Nanobody variants against bacterial ribosomal protein uL6

The target is the bacterial large ribosomal subunit protein uL6: MSRIGRLHITVPAGVTVEYNNQVVTVKGPKGTLTQHIDSRHIGVTVEGNEVHVTRNNEELQTKAMHGLYRALIHNMVTGVVTPYTKTLVIAGVGYKAAVAGNKLTMSLGFSHPVDYTIPEGVSIACPDANTIVVTGISKEQVGQVAATIKSKRPVEPYHNYGVHYSDEVLVKKEGKTAGK

The starting nanobody, numbered sequentially like the target, is: QVQLVESGGGLVQAGGSLRLSCAASGRTSDIILIGWYRQAPGKQRELVAAILTDGTELYGDFVKGRFTISRGNAKNTVYLQMNSLSVEDTAVYYCAAITFGSSSPVGRMSKAYDYWGQGTQVTVSS

This is the structural model for those sequences.
């Protein structure tokens, strides 16, 4: 029995995976992603509708890289079929967001608007003025874009004003001057 | 490439209920967000409810638990159950969708929603 068969990633219909020169290419109905394998100890084999991520030694670092690249490739195979989303919520008096063209513009209580140029590979929509939806086929890019937007004004603990993930648990502190 | 057709609008007495339907056709596998907006005369269009592919539901503040968005079994039909209607809910209700996987970069640059329905009138009488 091949150990490769126990650790495979199943490739759905309409998705192709190629591995050449340390680059994994995943093509599907929603687009194409590539991933460079930055380790001589990690390999990828494609057998029919199965992708196997392999390692050539049992060193702790190689095991960690093996798990990382398997997860990344699995996310790529998933995302080219069903894109990822991350939703941000804006709280605060007068805070708002809107998309026009390739730009997300936010009023976040600064003396000037905050502009964010939407990178290739993601779509950003504002269903209302307090909600930002980031969508893309790369789970990693969606996460990074959402994190960058949140970083413009992270929620503060006294009023929870700012930008937070829709699924984030917020904890509110009492004000320093209010006491108990 | 995606067509949206609303139905279920009409005249209803205050306190009553209506169920709106939005049927999506065409390249519906590209839809990532679909929902309902409304526009009363002289007012700006506002979000009523939307549902994302991950099941996340969004509601406008004025909904106050009175409306529920849901998907049909085929996932290309979206329903809006509207309960406890008041005169202030009188508007044209539009189905709208955002798609991903467009081959044209222009679609990413134009607006928040890629497709809109023709609208269905909801009139609430006192």
């Amino acid at each position: 029995m091949s150990r490769i068969g126990r650790l495979h990633i199943t490739v759905p219909a309409g998705v192709t995976v190629e591995y050449n020169n340390q680059v994994v290419t995943v093509k599907g109905p929603k687009g194409t992603l590539t991933q460079h394998i930055d380790s001589r100890h990690i390999g990828v084999t494609v057998e029919g509708n199965e992708v196997h991520v392999t390692r050539n030694n049992e060193e702790l670092q190689t095991k960690a890289m093996h798990g990382l690249y398997r997860a990344l490739i699995h996310n790529m195979v998933t995302g080219v079929v069903t894109p990822y989303t991350k939703t941000l919520v804006i709280a605060g008096v007068g805070y708002k967001a809107a998309v026009a063209g390739n730009k997300l513009t936010m009023s976040l209580g600064f003396s000037h608007p905050v502009d964010y140029t939407i990178p290739e590979g993601v779509s950003i929509a504002c269903p209302d003025a307090n909600t930002i939806v980031v969508t893309g086929i790369s789970k990693e890019q969606v996460g990074q874009v959402a994190a960058t937007i949140k970083s413009k004004r992270p929620v503060e603990p006294y009023h929870n004003y700012g930008v937070h993930y829709s699924d984030e648990v917020l904890v509110k502190k009492e004000g320093k001057t209010a006491g108990k | 490439q995606v067509q949206l057709v609303e139905s279920g609008g009409g005249l209803v007495q205050a306190g009553g209920s209506l169920r709106l339907s939005c049927a999506a056709s065409g390249r519906t596998s590209d839809i990532i967000l679909i929902g309902w907006y409304r526009q009363a005369p002289g007012k700006q269009r506002e979000l009523v409810a939307a549902i994302l592919t991950d099941g996340t539901e969004l509601y406008g503040d004025f909904v106050k638990g009175r409306f529920t968005i849901s998907r049909g079994n085929a996932k290309n039909t979206v329903y809006l159950q509207m309960n406890s209607l008041s005169v202030e809910d009188t508007a044209v209700y539009y189905c709208a969708a955002i798609t991903f996987g467009s081959s044209s970069p222009v679609g990413r640059m134009s607006k928040a929603y890629d497709y809109w329905g023709q609208g269905t009138q909801v009139t609430v009488s006192s």

All structures and binding changes described here are computational predictions, not laboratory observations.

1. Is binding to the target enhanced by L52T together with M109A? No, predicted binding is essentially unaltered, and the starting design stays. In CDR2, Leu52 rests against target Val133, whereas the smaller threonine only grazes Val133 and Thr87. In CDR3, Met109 brushes target Gly101, while alanine makes a backbone hydrogen bond with it and sits against target Val99 and Ala100. The pose shifts, rearranging hydrogen bonds and bringing binder Arg27 near the like charge of target Lys30. Gains and losses may cancel, but the two mutations cannot be judged separately.

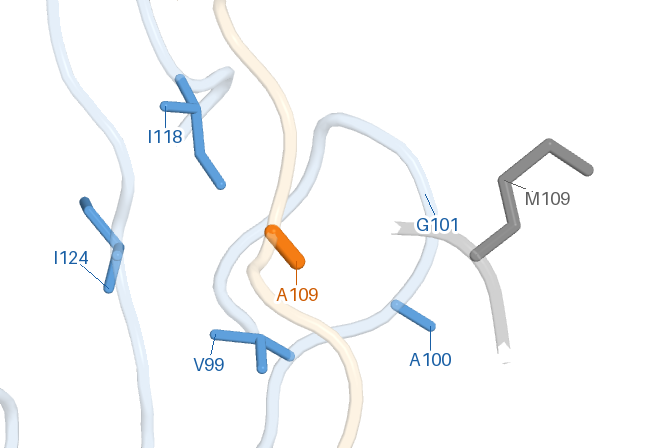
M109A is shown near target Val99, Ala100 and Gly101, with the old binder laid onto the new pose, the old side chain gray, the new one orange and target residues blue. The close-ups each come from a single predicted structure, whose polar contacts are dashed; some don't hold up in repeat predictions, and the text doesn't count them.

2. Is the L52I variant a better binder than the best design so far? Yes, it is predicted to be the better binder, and L52I is carried forward. Leucine contacts target Val133, while isoleucine lies against both Val133 and Thr87. Nearby, binder Thr53 gains a hydrogen bond to target Thr85, and binder Asp54 trades its bond to Thr85 for one to the Thr87 backbone. Binder Ser29 loses its backbone bond to target Lys30. Isoleucine is as large and nonpolar as leucine but branches closer to the backbone, a shape that probably seats CDR2 better on these strands.

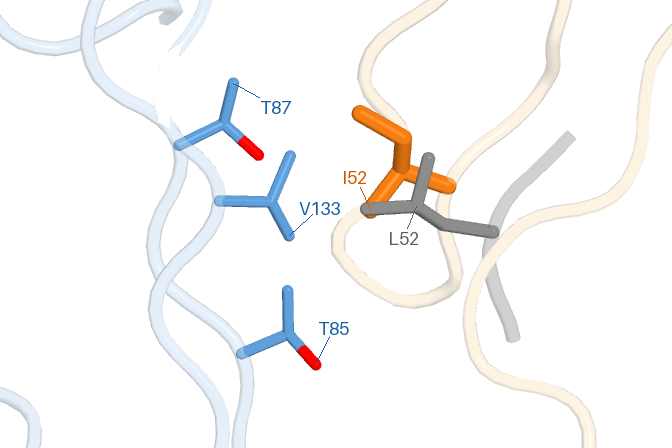
L52I is shown with target Thr85, Thr87 and Val133.

3. Is the S103V variant worth synthesizing if the goal is tighter binding? Probably not; predicted binding looks unchanged, and the variant is set aside. Ser103 in CDR3 has no lasting contact with the target. Valine makes a backbone hydrogen bond with target Lys30 and leans on Gly121, both in loops. Binder Phe100 also reaches target Ser123, while binder Tyr113 leaves target Pro127. The new contacts appear to bring no net advantage here.

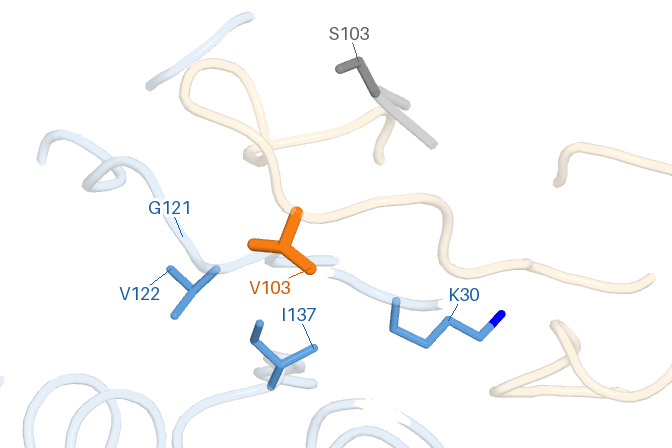
S103V is shown with target Lys30, Gly121, Val122 and Ile137, the old binder laid onto the new pose.

4. Does V106R weaken the interaction between the binder and the target? No, the modelled interaction tightens, and V106R joins L52I in the best design so far. Val106 in CDR3 makes no steady contact, and arginine just reaches Glu120 in a target loop. A positive charge near glutamate could help, as could replacing an exposed nonpolar group with a polar one. So faint a contact, however, does not establish the cause.

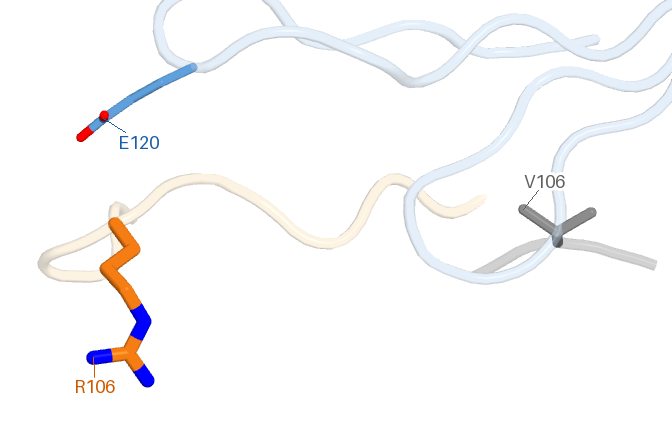
V106R is shown with target Glu120, the old binder laid onto the new pose.

5. Would L58Y with S110M be a step backward for this binder? Yes, predicted binding worsens greatly, and neither mutation is kept. Leu58 in CDR2 sits against target Pro127 and Thr131, and Ser110 in CDR3 hydrogen-bonds to the backbone of target Ile124. The variant cannot be placed reliably on the target, so its contacts are unknown. Tyrosine may be too bulky, and methionine lacks serine's hydroxyl, but this pair alone cannot show which change matters.

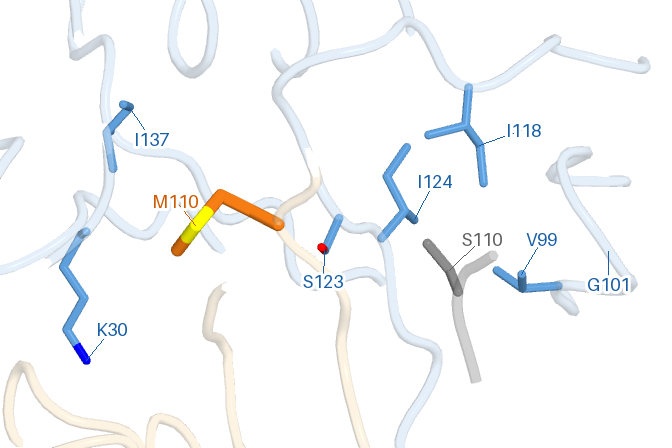
S110M is shown near target Ser123 and Ile124, the variant laid onto the earlier design's pose.

6. Does G107N enhance binding to the target? No, computed binding is essentially unaltered, so Gly107 stays. This CDR3 glycine has no stable partner on the target, and asparagine only skims the loop residues Gly121 and Val122. The added amide finds no hydrogen bond there, which may be why it makes so little difference.

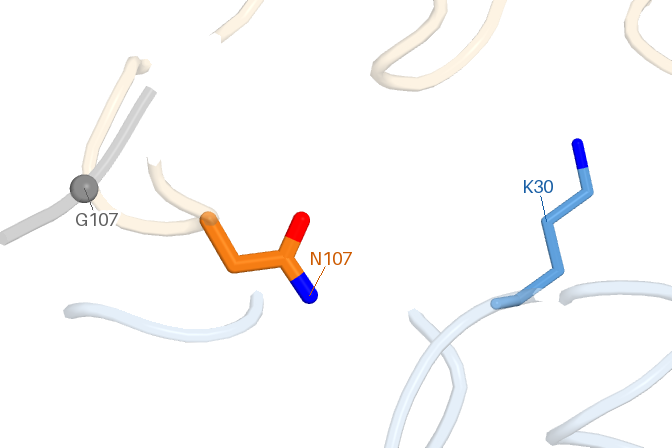
G107N is shown with target Lys30, the old binder laid onto the new pose.

7. Does combining I32L and L33I give a better binder than the best design so far? No, it is predicted to be a far poorer binder, and both CDR1 mutations are dropped. Binder position 32 contacts target Thr135 before and after. Position 33 keeps target Pro127 and adds Val133, while binder Phe100 adds target Lys30. These contacts do not explain the large loss. Altered branching might strain CDR1 or its packing within the nanobody, but neither mutation is tested alone.

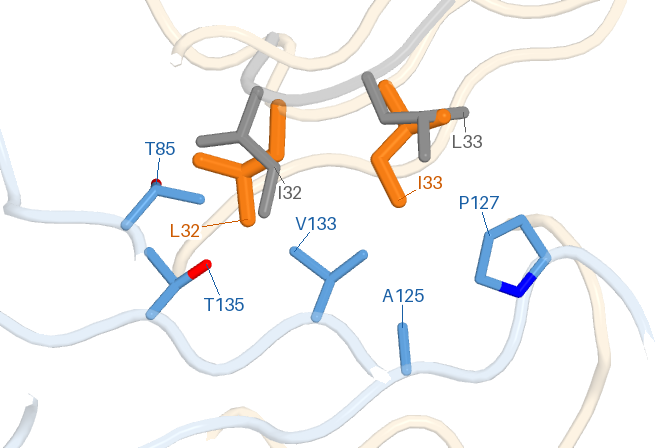
I32L and L33I are shown with target Pro127, Val133 and Thr135.

8. Is the variant with D54L and R108W worth making for tighter binding? No, it is expected to bind much worse, and it is discarded. Asp54 in CDR2 rests on target Thr85 and hydrogen-bonds to the side chain and backbone of Thr87. Leucine holds none of these contacts. The pose shifts, and binder Thr53 and Thr56 lose their bonds to target Thr85 and Ser166, although binder Ser29 regains its bond to target Lys30. In CDR3, Arg108 merely brushes target Val122, whereas tryptophan spreads over Lys30, Pro83, Gly121 and Ile137. The lost polar network plausibly outweighs this new packing, though the tryptophan could itself be displacing the binder.

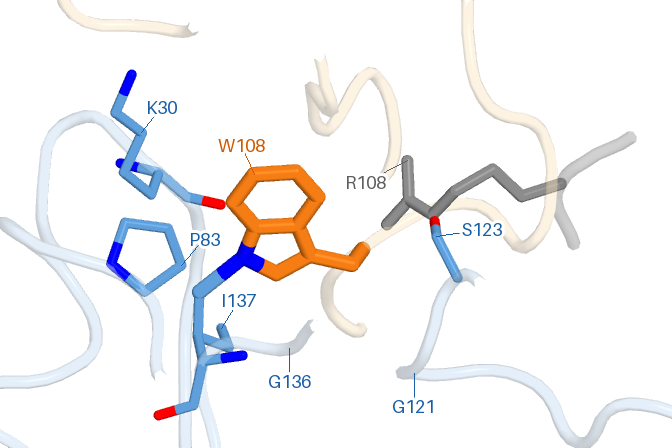
R108W is shown with target Lys30, Pro83, Gly121 and Ile137, the old binder laid onto the new pose.

9. Does L58Y on its own weaken the interaction? Yes, it greatly weakens the predicted interaction, so Leu58 stays. With leucine, this part of CDR2 fits against target Pro127 and Thr131; with tyrosine, again no dependable pose emerges. The site probably lacks room for a rigid, hydroxyl-bearing ring. L58Y is therefore enough to account for the loss in variant 5, and the effect of S110M remains unknown.

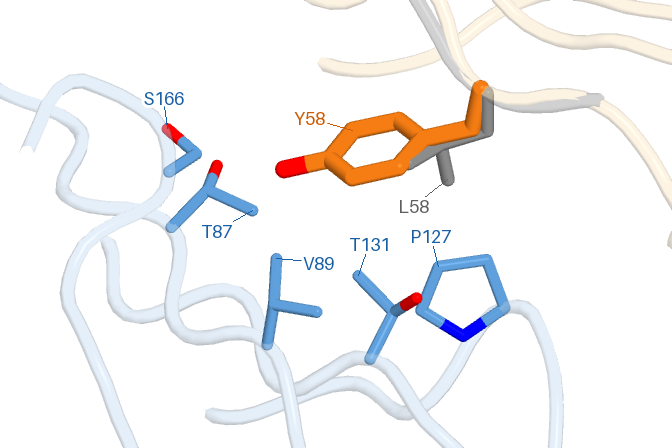
L58Y is shown near target Pro127 and Thr131, the variant laid onto the earlier design's pose.

10. Would D30L be a step backward? Yes, modelled binding worsens, and Asp30 is retained. This CDR1 aspartate forms a salt bridge with Lys30 in a target loop. Leucine can lie against the lysine but cannot pair with its charge. The pose also shifts, and binder Tyr113 loses touch with target Pro127. Nonpolar contact seems a poor substitute for the charge pair.

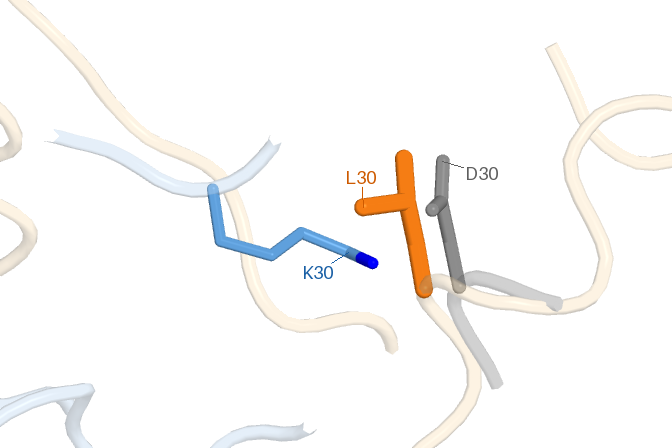
D30L is shown with target Lys30.

11. Is binding enhanced by I52P? No, predicted binding is sharply diminished, and Ile52 stays. Isoleucine spans target Thr87 and Val133, while proline reaches only Val133, and binder Tyr113 again leaves target Pro127. Reduced packing may not be the whole explanation, since threonine makes only light contact here in variant 1 without an overall penalty. Proline also restricts the backbone and removes its amide hydrogen, which could distort CDR2.

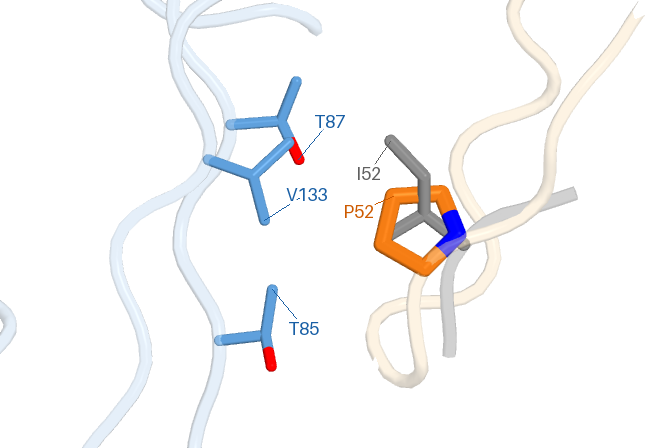
I52P is shown with target Thr85, Thr87 and Val133.

12. Is the variant with S103V and M109V a better binder than the best design so far? Yes, it is computed to be the better binder, and both CDR3 mutations are carried forward. Where Ser103 has no steady contact, Val103 bonds backbone to backbone with target Lys30 and rests on Ile137. Position 109 moves from target Gly101 to Gly121 and Val122. In the shifted pose, binder Phe100 and Gly101 gain backbone hydrogen bonds to target Lys30, and binder Gly107 gains one to target Gly121. The compact valines may let CDR3 settle against these loops. Because S103V alone is neutral in variant 3, M109V or the combination probably matters, though V106R has also been added since. Binder Tyr113 leaves target Pro127 here too, so that contact looks dispensable.

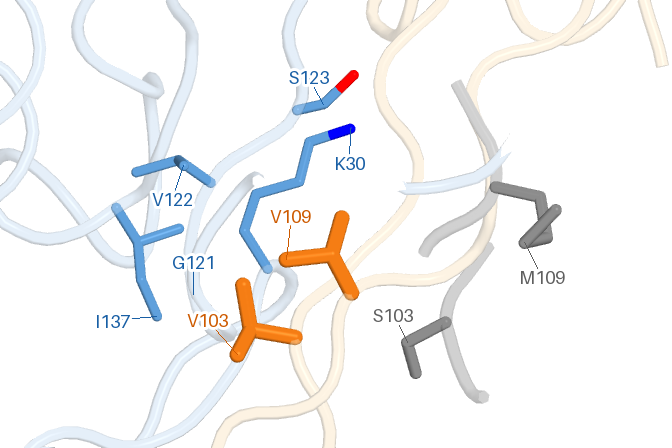
S103V and M109V are shown with target Lys30, Gly121, Val122 and Ile137, the old binder laid onto the new pose.

13. Is R106S worth synthesizing in pursuit of tighter binding? Probably not; computed binding looks unchanged, and Arg106 remains. Arginine and serine at this CDR3 position both make only glancing contact with target Glu120. A positive charge thus seems unnecessary, at least in this design. The gain in variant 4 may owe more to exchanging valine for a polar residue than to charge attraction.

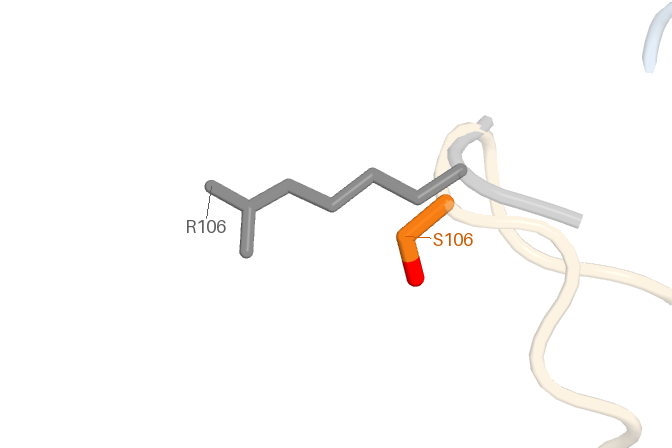
R106S is shown with no target residue near enough to be drawn.

14. Does S102N weaken the interaction with the target? No, the predicted interaction is essentially unaffected, and Ser102 stays. This CDR3 serine sits against target Lys30, whereas asparagine only grazes Pro29 and Lys30. Binder Gly101 also loses its backbone hydrogen bond to that lysine. These particular contacts apparently contribute little.

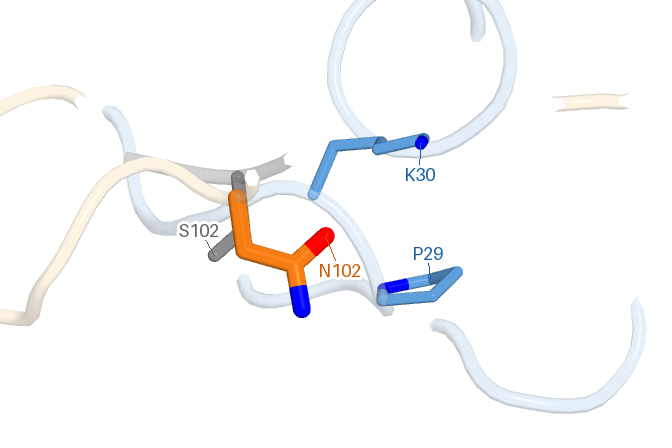
S102N is shown with target Pro29 and Lys30.

15. Would A112Y set this binder back? Yes, predicted binding worsens, so Ala112 is kept. This CDR3 alanine lightly touches target Ser123. Tyrosine covers target Ser123, Ile124, Ala125 and Thr135, and hydrogen-bonds to Thr135 and the backbones of Ser123 and Val133. Meanwhile, binder Ile98 loses target Ala125, and binder Gly101 and Ser102 lose target Lys30. Similar changes at Lys30 are tolerated in variant 14, so displacement of Ile98 or strain from fitting the ring is the likelier cost. A side chain can gain contacts at the expense of its neighbors.

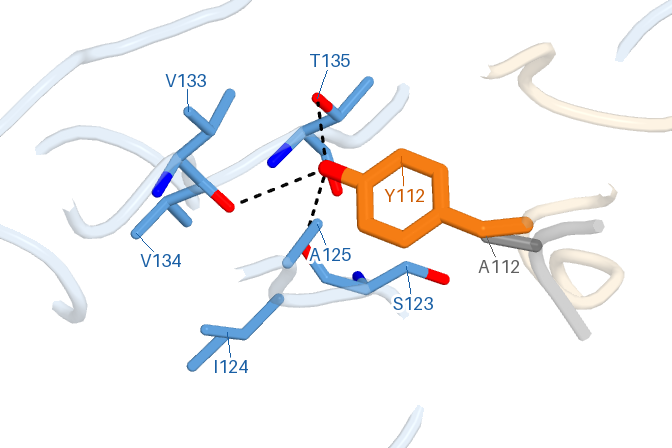
A112Y is shown with target Ser123, Ile124, Ala125, Val133 and Thr135.

The best design overall is variant 12, which carries L52I, S103V, V106R and M109V and is predicted to bind far better than the starting design.

Its sequence is: QVQLVESGGGLVQAGGSLRLSCAASGRTSDIILIGWYRQAPGKQRELVAAIITDGTELYGDFVKGRFTISRGNAKNTVYLQMNSLSVEDTAVYYCAAITFGSVSPRGRVSKAYDYWGQGTQVTVSS

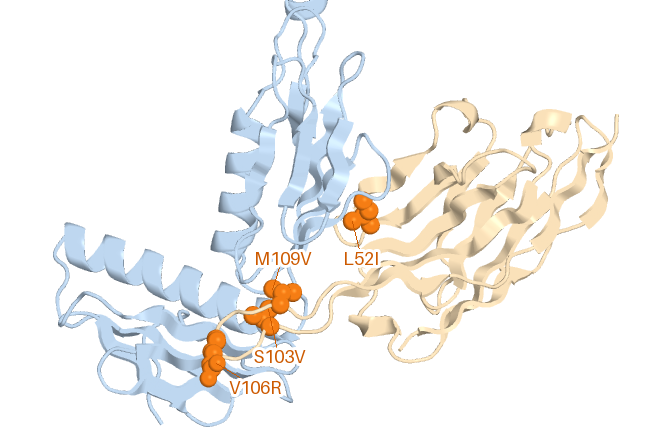
The whole final complex is shown with the target pale blue, the binder pale orange and the side chains that differ from the start as orange spheres.

On the target's strands and around its Pro127, the predictions favor nonpolar side chains of closely matched shape. Binder Ile52 covers target Thr87 and Val133, Leu58 meets target Pro127 and Thr131, and Ile32 and Leu33 meet target Thr135 and Pro127, respectively. Binder Tyr37, Leu47, Ile98 and Phe100 also line the confidently modelled interface, but no variant tests them.

The predictions also favor specific polar partners: binder Asp30 opposite target Lys30, and binder Asp54, supported by Thr53 and Thr56, in a hydrogen-bond network with target Thr85, Thr87 and Ser166. In CDR3, they favor valines at 103 and 109 together, with the binder's backbone bonding to target Lys30 and Gly121. Arginine or serine serves at binder position 106, and positions 102 and 107 tolerate asparagine without benefit.

The binder changes predicted to be worth avoiding are tyrosine at 58 or 112, proline at 52, leucine in place of Asp30, and the pairs I32L with L33I and D54L with R108W. Across these variants, the predictions favor close fit and preserved polar contacts over added bulk.